Side-chain substitutions in a minibinder against a DUF29 domain-containing protein

The site on this DUF29 domain-containing protein from Acetobacteraceae mixes leucines and aromatic rings with glutamine, histidine and acidic side chains, spread over helices and a connecting loop. A binder has to cover the nonpolar surface without stranding the polar groups away from water or a hydrogen-bonding partner. The candidate here is a helical minibinder of 68 residues. All structures are computed, and the effect of each substitution is inferred from the predicted interface rather than measured.

Target sequence: MRDGPLHDRDFYTWTRQQVAALRRLAETHANLTEGLDLPNLIEEVEDFGSEQVHKIESNLRRLMQRLIYVALAPEARSVRHWRGEIIAFRHNAANRYLASMRQEVEPRLDRTWRVARRAAAETLGRDLRHLPETCPFTLDELLDEDAPLDQLLARLTPEAPDHA

Starting binder sequence: SEEQLKELLEIVKTGDRKDLLDFLERLAKENPENKEIVEKAKFIFSQSGVSLAVIKGFAVAQIFEVLI

Modelled complex:
């Protein structure tokens, strides 16, 4: 986990608290806030918080795309480059992630996966419907920089004998 | 105070980042009890990509209730 002001203070929780406070002010002090565009301020603060979550999701999507590329095009000249990008996207997501964001990020993981799979299908020019329809990774696995990439890649191989 | 509240509201309506920062520094200088709140607000000002509207929203949320 990286040191810094954002990591020492949970700005995402703080942003949500600010939105709640502004809404309370709009309800309880309407006379004092009449001249302010409070709805706009509320929207801007809320969007600031949401943008942080969106940055994490973008990195996770790009990570998933590259996992698909490496798993399905292992002979490509770009594989080493894609593995490097996977490390970077995972780091960027993990570095921004705060536990308070789980309730926003985790429920959207399947959607992020489906977008990544669709985008990868277009890039590779292949039908990828054999890949899982829901995300085959947990959020914790995606964010754990100590976890070997090959464990994730193994879940995307087209076929393996059933050991059970 | 009422005077400080009016100043904050005017800065939110028409002021810029410098106006708001100057106001916060005056608030902390005049009353040391406000130093923590001002430091929190300045922390947000230092974040990359923070728009003026976000800064104003945080200032209103954090400081308005202290001034009333």
């Amino acid at each position: 986990m990286r040191d810094g002001p954002l990591h020492d203070r949970d700005f995402y929780t703080w942003t949500r608290q600010q939105v709640a406070a502004l809404r309370r002010l709009a309800e309880t002090h309407a006379n004092l806030t009449e001249g302010l565009d409070l709805p706009n301020l509320i929207e801007e603060v809320e969007d600031f918080g949401s943008e942080q979550v969106h940055k994490i999701e973008s990195n996770l999507r790009r990570l998933m795309q590259r996992l698909i590329y490496v798993a399905l095009a292992p002979e490509a000249r770009s594989v080493r480059h894609w593995r490097g990008e996977i490390i970077a996207f995972r780091h960027n997501a993990a570095n921004r992630y705060l536990a308070s964001m789980r309730q926003e990020v985790e429920p959207r993981l399947d959607r992020t996966w489906r977008v990544a799979r669709r985008a990868a299908a277009e890039t590779l020019g292949r039908d990828l419907r054999h890949l899982p329809e829901t995300c085959p990774f947990t959020l914790d696995e995606l964010l754990d920089e100590d976890a070997p990439l090959d464990q994730l890649l193994a879940r995307l191989t087209p076929e393996a004998p059933d050991h059970a | 105070s009422e005077e400080q509240l009016k100043e904050l509201l005017e800065i939110v309506k028409t002021g810029d980042r410098k106006d708001l920062l100057d106001f916060l520094e005056r608030l902390a200088k005049e009353n040391p009890e406000n130093k923590e709140i001002v430091e929190k607000a300045k922390f947000i000002f230092s974040q990359s990509g923070v728009s003026l509207a976000v800064i104003k929203g945080f200032a209103v949320a954090q400081i308005f209730e202290v001034l009333i």

In the starting model, binder helix 4 runs from target E44 and F48, past Q18 and L22, to H29 and L32. Binder helix 3 rests on target W14, and helix 1 meets the target loop at G35 and L36. Each round modifies the best design so far, called the parent, and is compared with it.

Round 1 combines F64I and I68A, and the pair is predicted to be deleterious. In the parent, binder F64 on helix 4 lies against target L25, H29, L32 and T33, while the terminal I68 touches target H29. The variant cannot be placed reliably, so its contacts are unknown. Both side chains shrink, which probably leaves this patch less well covered.

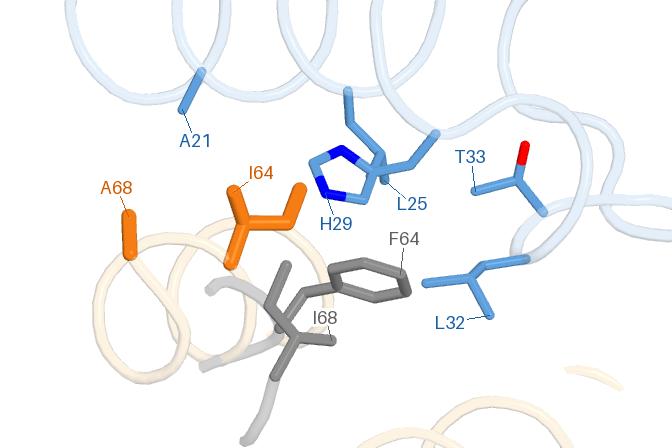
F64I and I68A near target L25, H29, L32 and T33, with old side chains in gray, new ones in orange and target residues in blue. Only one of the repeated predictions is pictured each time, with dashes for its possible hydrogen bonds; the description keeps to bonds found in a majority of the models.

Round 2 makes F64L alone, which is predicted to destabilize the complex greatly. No dependable binding mode emerges. Leucine, like isoleucine, is hydrophobic but lacks a broad, flat ring, so the target patch from L25 to T33 may need the size and shape of phenylalanine.

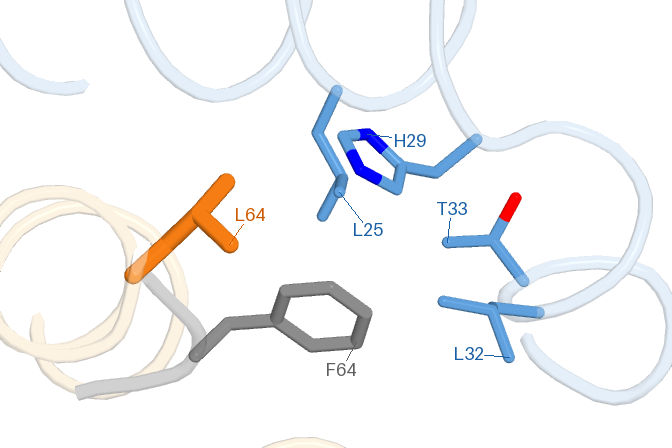
F64L beside target L25, H29, L32 and T33.

With V54L in round 3, the modelled interaction gets weaker. Binder V54, on helix 4, fits against target E44, V45 and F48. The variant's position is uncertain, but the longer leucine may overfill a space that suits valine.

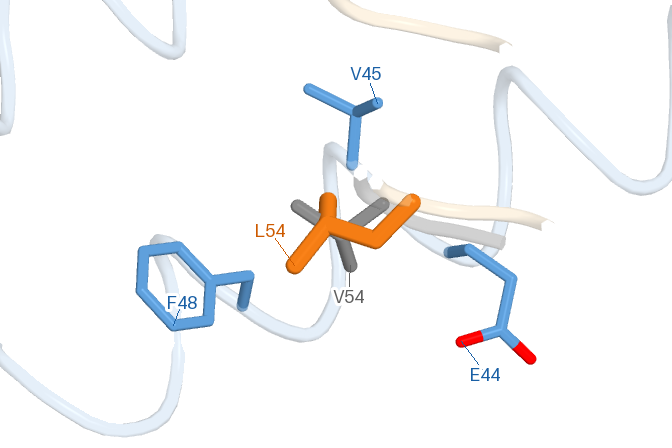
V54L with target E44, V45 and F48.

Round 4 introduces G57N and Q62E, and the predicted effect is strongly negative. On helix 4 of the parent, G57 only grazes target L22, L41 and V45, while Q62 contacts target W14 and hydrogen-bonds to target Q18. The variant has no well-defined placement. Asparagine may force a polar group into a tight nonpolar space, and glutamate gives up glutamine's side-chain hydrogen-bond donor, but the two effects cannot be separated.

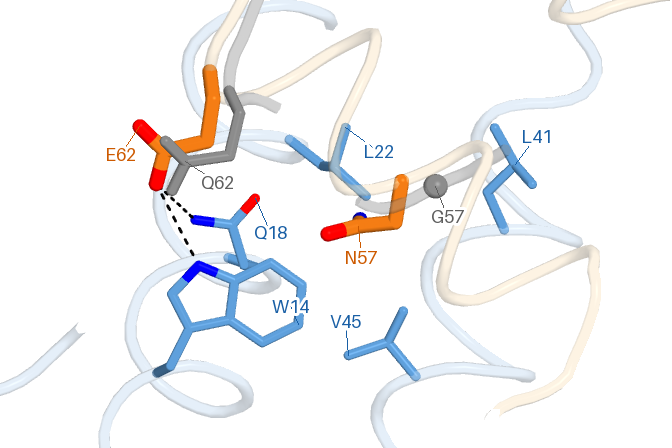
G57N and Q62E with target W14, Q18, L22, L41 and V45.

In round 5, V12M together with Q62Y is expected to hurt. Binder V12 on helix 1 normally touches target L36, and the model cannot say where the new side chains settle. A bulky tyrosine may fail to reproduce the hydrogen bond to target Q18, although the longer methionine could also be responsible.

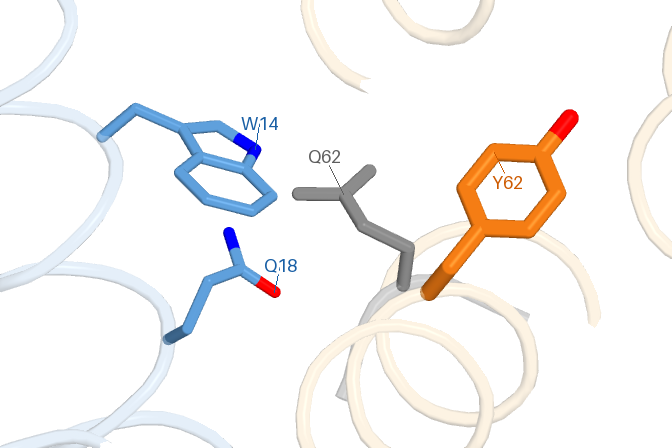
Q62Y next to target W14 and Q18.

Round 6 tests A61T, which is predicted to be highly deleterious. The methyl group of binder A61 points from helix 4 toward target Q18 and L22, and with threonine there is no convincing docked arrangement. The helix probably approaches too closely here to admit a branched side chain, and threonine is also less favorable in helices than alanine.

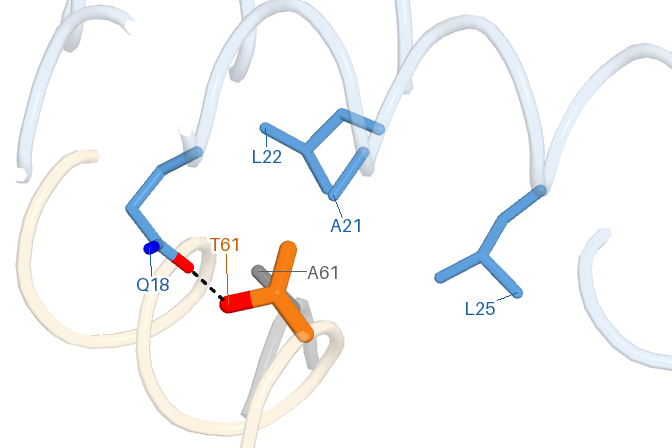
A61T facing target Q18, A21, L22 and L25.

Round 7 pairs F58Q with A61Y, and the modelled interaction gets much weaker. Binder F58 on helix 4 spans target W14, T15, Q18 and V45 in the parent, whereas the variant's contacts cannot be assigned. The pair removes a ring from a broad contact and adds one where space appears scarce, and either change could account for the loss.

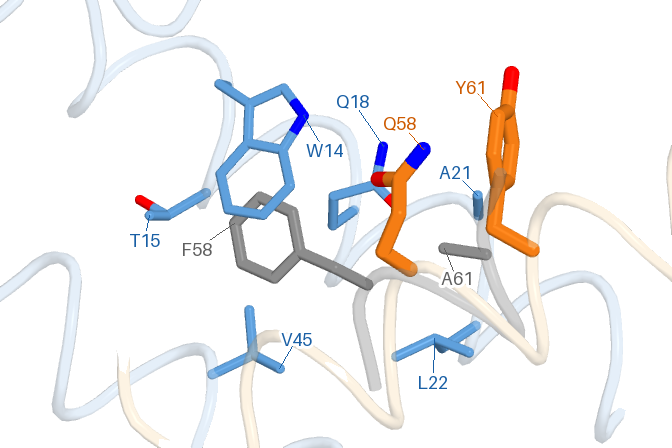
F58Q and A61Y among target W14, T15, Q18, A21, L22 and V45.

Round 8 makes A41V, which is predicted to stabilize the complex greatly. Neither alanine nor valine at this position in binder helix 3 keeps a steady contact with the target, so direct contacts do not explain the gain. Elsewhere, binder Q47 in the following loop comes to rest on target F11. The larger valine may adjust the binder's internal packing and so change how helix 3 is presented. The A41V design becomes the parent.

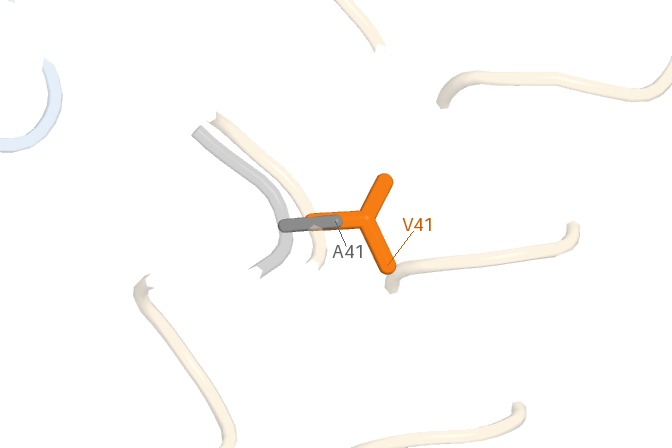
A41V in the binder, with no target residue near enough to be drawn.

For V50R in round 9, the predicted effect is negative. Binder V50, in the loop before helix 4, touches target F48. Arginine keeps that contact and adds a salt bridge to target E51, and binder F58 also reaches target F48, but binder Q47 loses target F11. A salt bridge competes with hydration of both charges, and this one may not repay the disturbance to the loop.

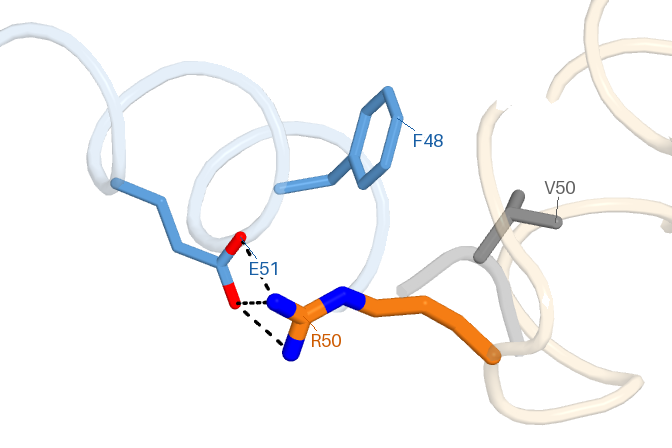
V50R with target F48 and E51.

Round 10 combines Q47W and V50F, which together are predicted to destabilize the complex. In the binder loop, W47 retains the contact with target F11, and F50 touches target F11 as well as F48. However, binder F43 and I44 both lose their packing against target F11. The larger loop residues seem to displace helix 3 from that ring.

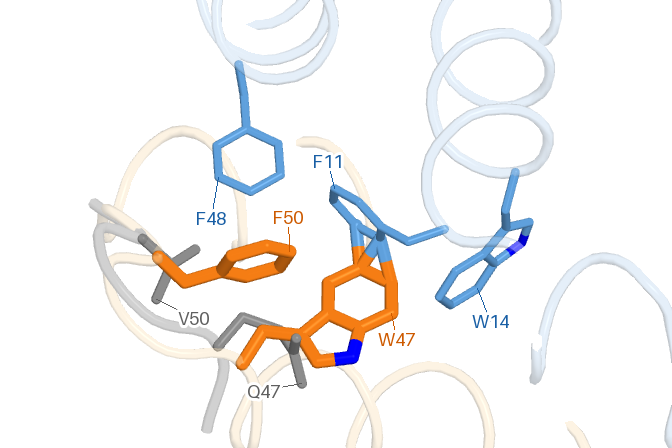
Q47W and V50F around target F11, W14 and F48.

In round 11, F43E is predicted to be neutral. Binder F43 on helix 3 contacts target H7 and F11, while glutamate keeps only H7 and sits near the like charge of target D8. The contacts would suggest a penalty, so this position may be exposed enough for water to soften the change. The parent is retained.

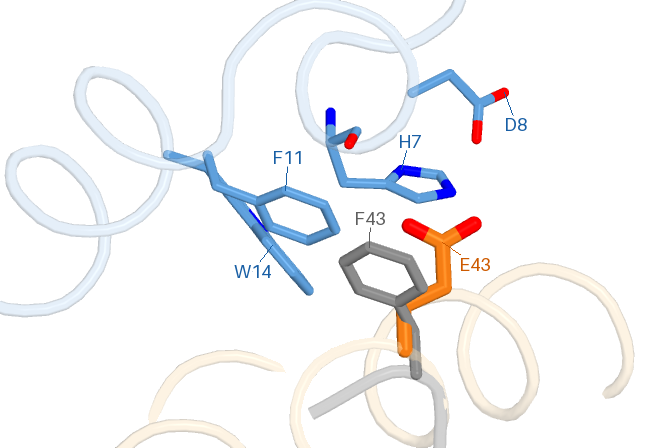
F43E near target H7, D8, F11 and W14.

Round 12 brings in A53M and A61Q, a combination expected to hurt severely. In the parent, these helix 4 alanines lie against the target, A53 at E44 and A61 at Q18 and L22. No reliable complex is obtained for the variant. Crowding at binder position 61 would agree with the threonine result, though methionine may contribute.

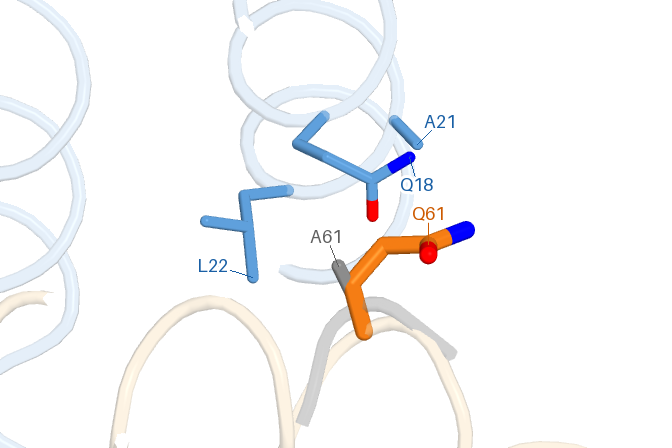
A61Q facing target Q18, A21 and L22.

With I44L and G57F in round 13, the modelled interaction becomes far weaker. Binder I44 on helix 3 sits against target F11 and W14 in the parent, and the variant's orientation is unresolved. A phenyl ring in place of binder G57 would plausibly collide with target L22, L41 and V45, but the effect of I44L is not isolated.

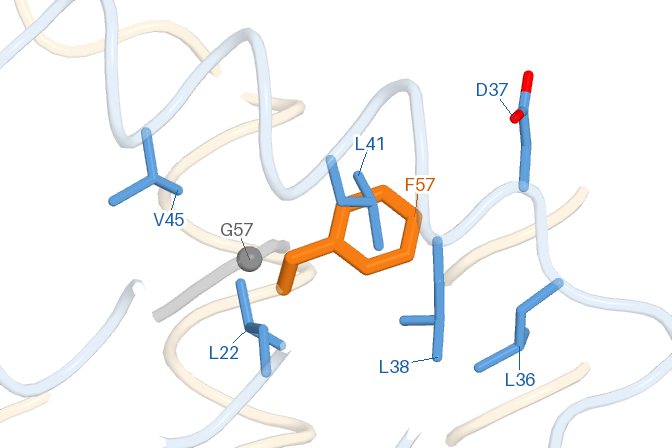
G57F, with the variant laid onto the earlier design's pose, among target L22, L36, L38, L41 and V45.

Round 14 tests A53P, and the predicted interaction is essentially unchanged. Proline touches target E44 as alanine does, and binder V60 gains a contact with target L36. Position 53 lies near the start of binder helix 4, where proline's lack of a backbone hydrogen-bond donor probably costs little. The substitution is not carried forward.

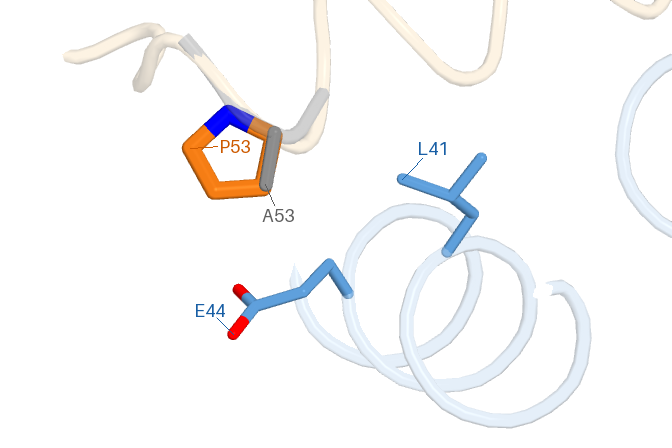
A53P beside target L41 and E44.

Round 15 combines L9K and K40R, and the pair is predicted to be beneficial. On binder helix 1, K9 preserves the leucine's contact with target L36 and adds hydrogen bonds to the backbone of target L32 and E34. Lysine suits such a loop because its methylene groups can cover nonpolar surface while its amino group reaches free carbonyls. On binder helix 3, R40 keeps the contact with target W14 and extends to target H7.

Binder L5 also gains a contact with target L32, and binder L8 and V60 meet target L36 as binder K13 leaves it. Neither substitution is tested alone, so the gain belongs to the pair. Both join A41V in the new parent.

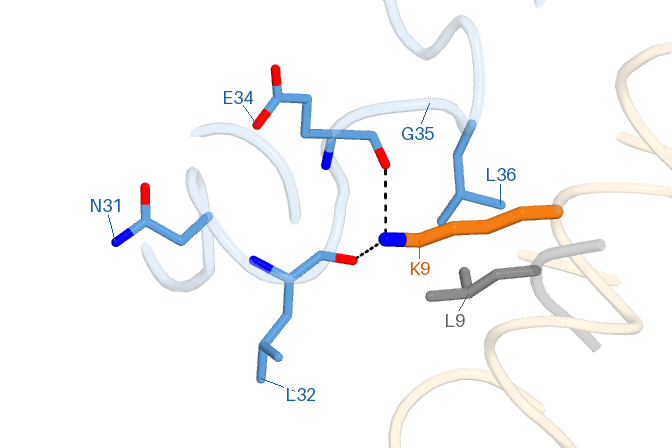
L9K alongside target N31, L32, E34, G35 and L36.

Round 16 introduces G57V and A61L, with a strongly negative predicted effect. The parent's G57 and A61 both face target L22, flanked by target L41 and V45 on one side and Q18 on the other. The variant cannot be docked with confidence. Although the new side chains are nonpolar, their bulk probably holds helix 4 off the surface.

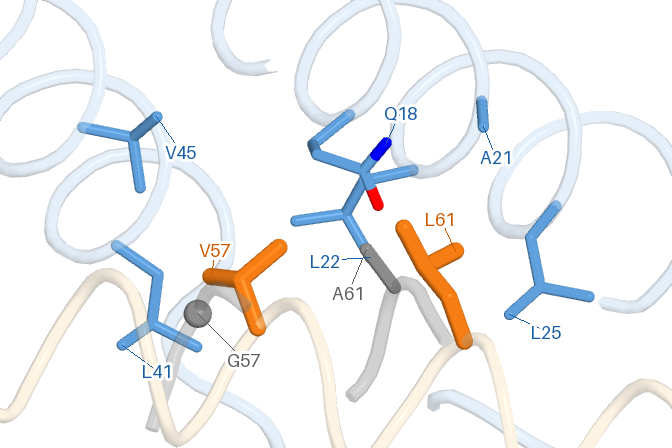
G57V and A61L with target Q18, A21, L22, L25, L41 and V45.

In round 17, A61L alone is predicted to destabilize the complex severely. The alanine's fit against target Q18 and L22 gives way to an uncertain arrangement, even with binder G57 intact. Since polar threonine and nonpolar leucine each incur a large penalty, size is the likelier constraint at this position.

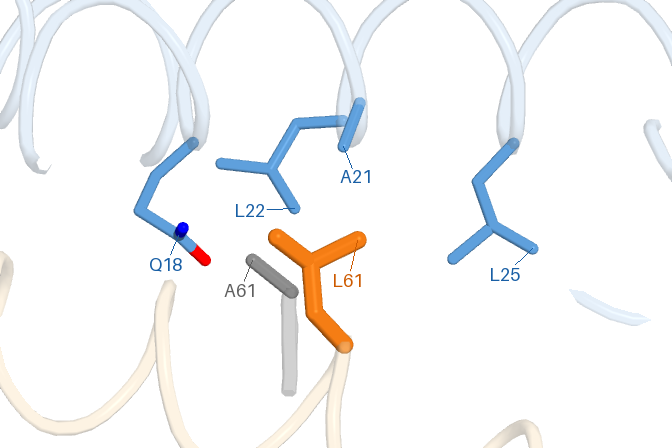
A61L facing target Q18, A21, L22 and L25.

Round 18 makes E65D, which is expected neither to help nor to hurt. Binder E65 on helix 4 leans on target L25, and the shorter aspartate keeps the charge but hardly reaches that residue. This contact appears to contribute little, and the parent stays as it is.

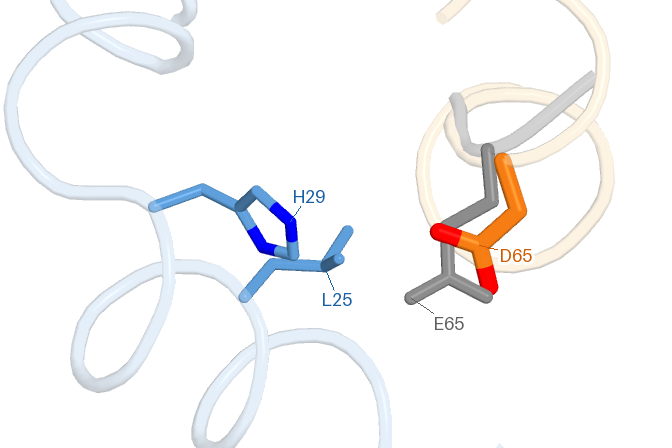
E65D near target L25 and H29.

The best design overall is the one from round 15, carrying L9K, K40R and A41V. Its modelled interaction is much stronger than that of the starting design, although the interface is predicted with only moderate confidence.

Final binder sequence: SEEQLKELKEIVKTGDRKDLLDFLERLAKENPENKEIVERVKFIFSQSGVSLAVIKGFAVAQIFEVLI

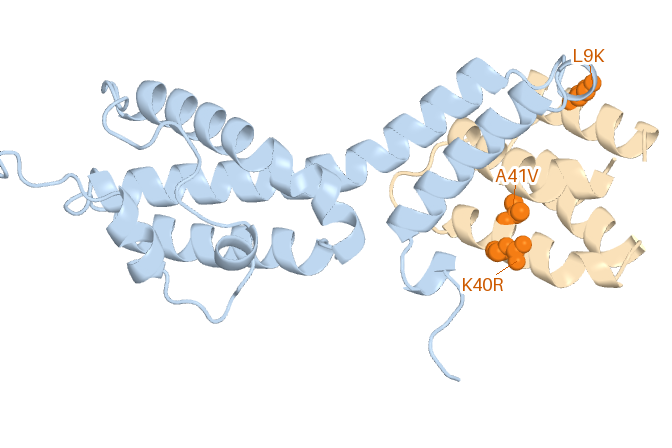
The final complex, with the target in pale blue, the binder in pale orange and the side chains that differ from the start as orange spheres.

The predictions favor a binder whose helix 4 lies close against the target, with large and small side chains in specific places. Binder F58 covers target W14, T15, Q18 and V45, and binder F64 covers the patch around target L25, H29 and L32, though only at position 64 does a single substitution support the need for a ring. Between them, the surface around target L22 favors alanine at binder position 61 and probably glycine at 57, which is changed only in pairs. Valine is preferred to leucine at binder position 54, and binder Q62, also changed only in pairs, supplies a hydrogen bond to target Q18.

Around this helix, the predictions favor valine at binder position 41, apparently for an indirect reason, and the combination of binder K9 at the target loop's backbone with R40 at target H7 and W14. Binder positions 43, 53 and 65 tolerate glutamate, proline and aspartate, respectively. The changes to avoid are added bulk where helix 4 approaches most closely, an aliphatic replacement for binder F64, and large residues in the binder loop at 47 and 50 that make new contacts at the expense of existing packing on target F11.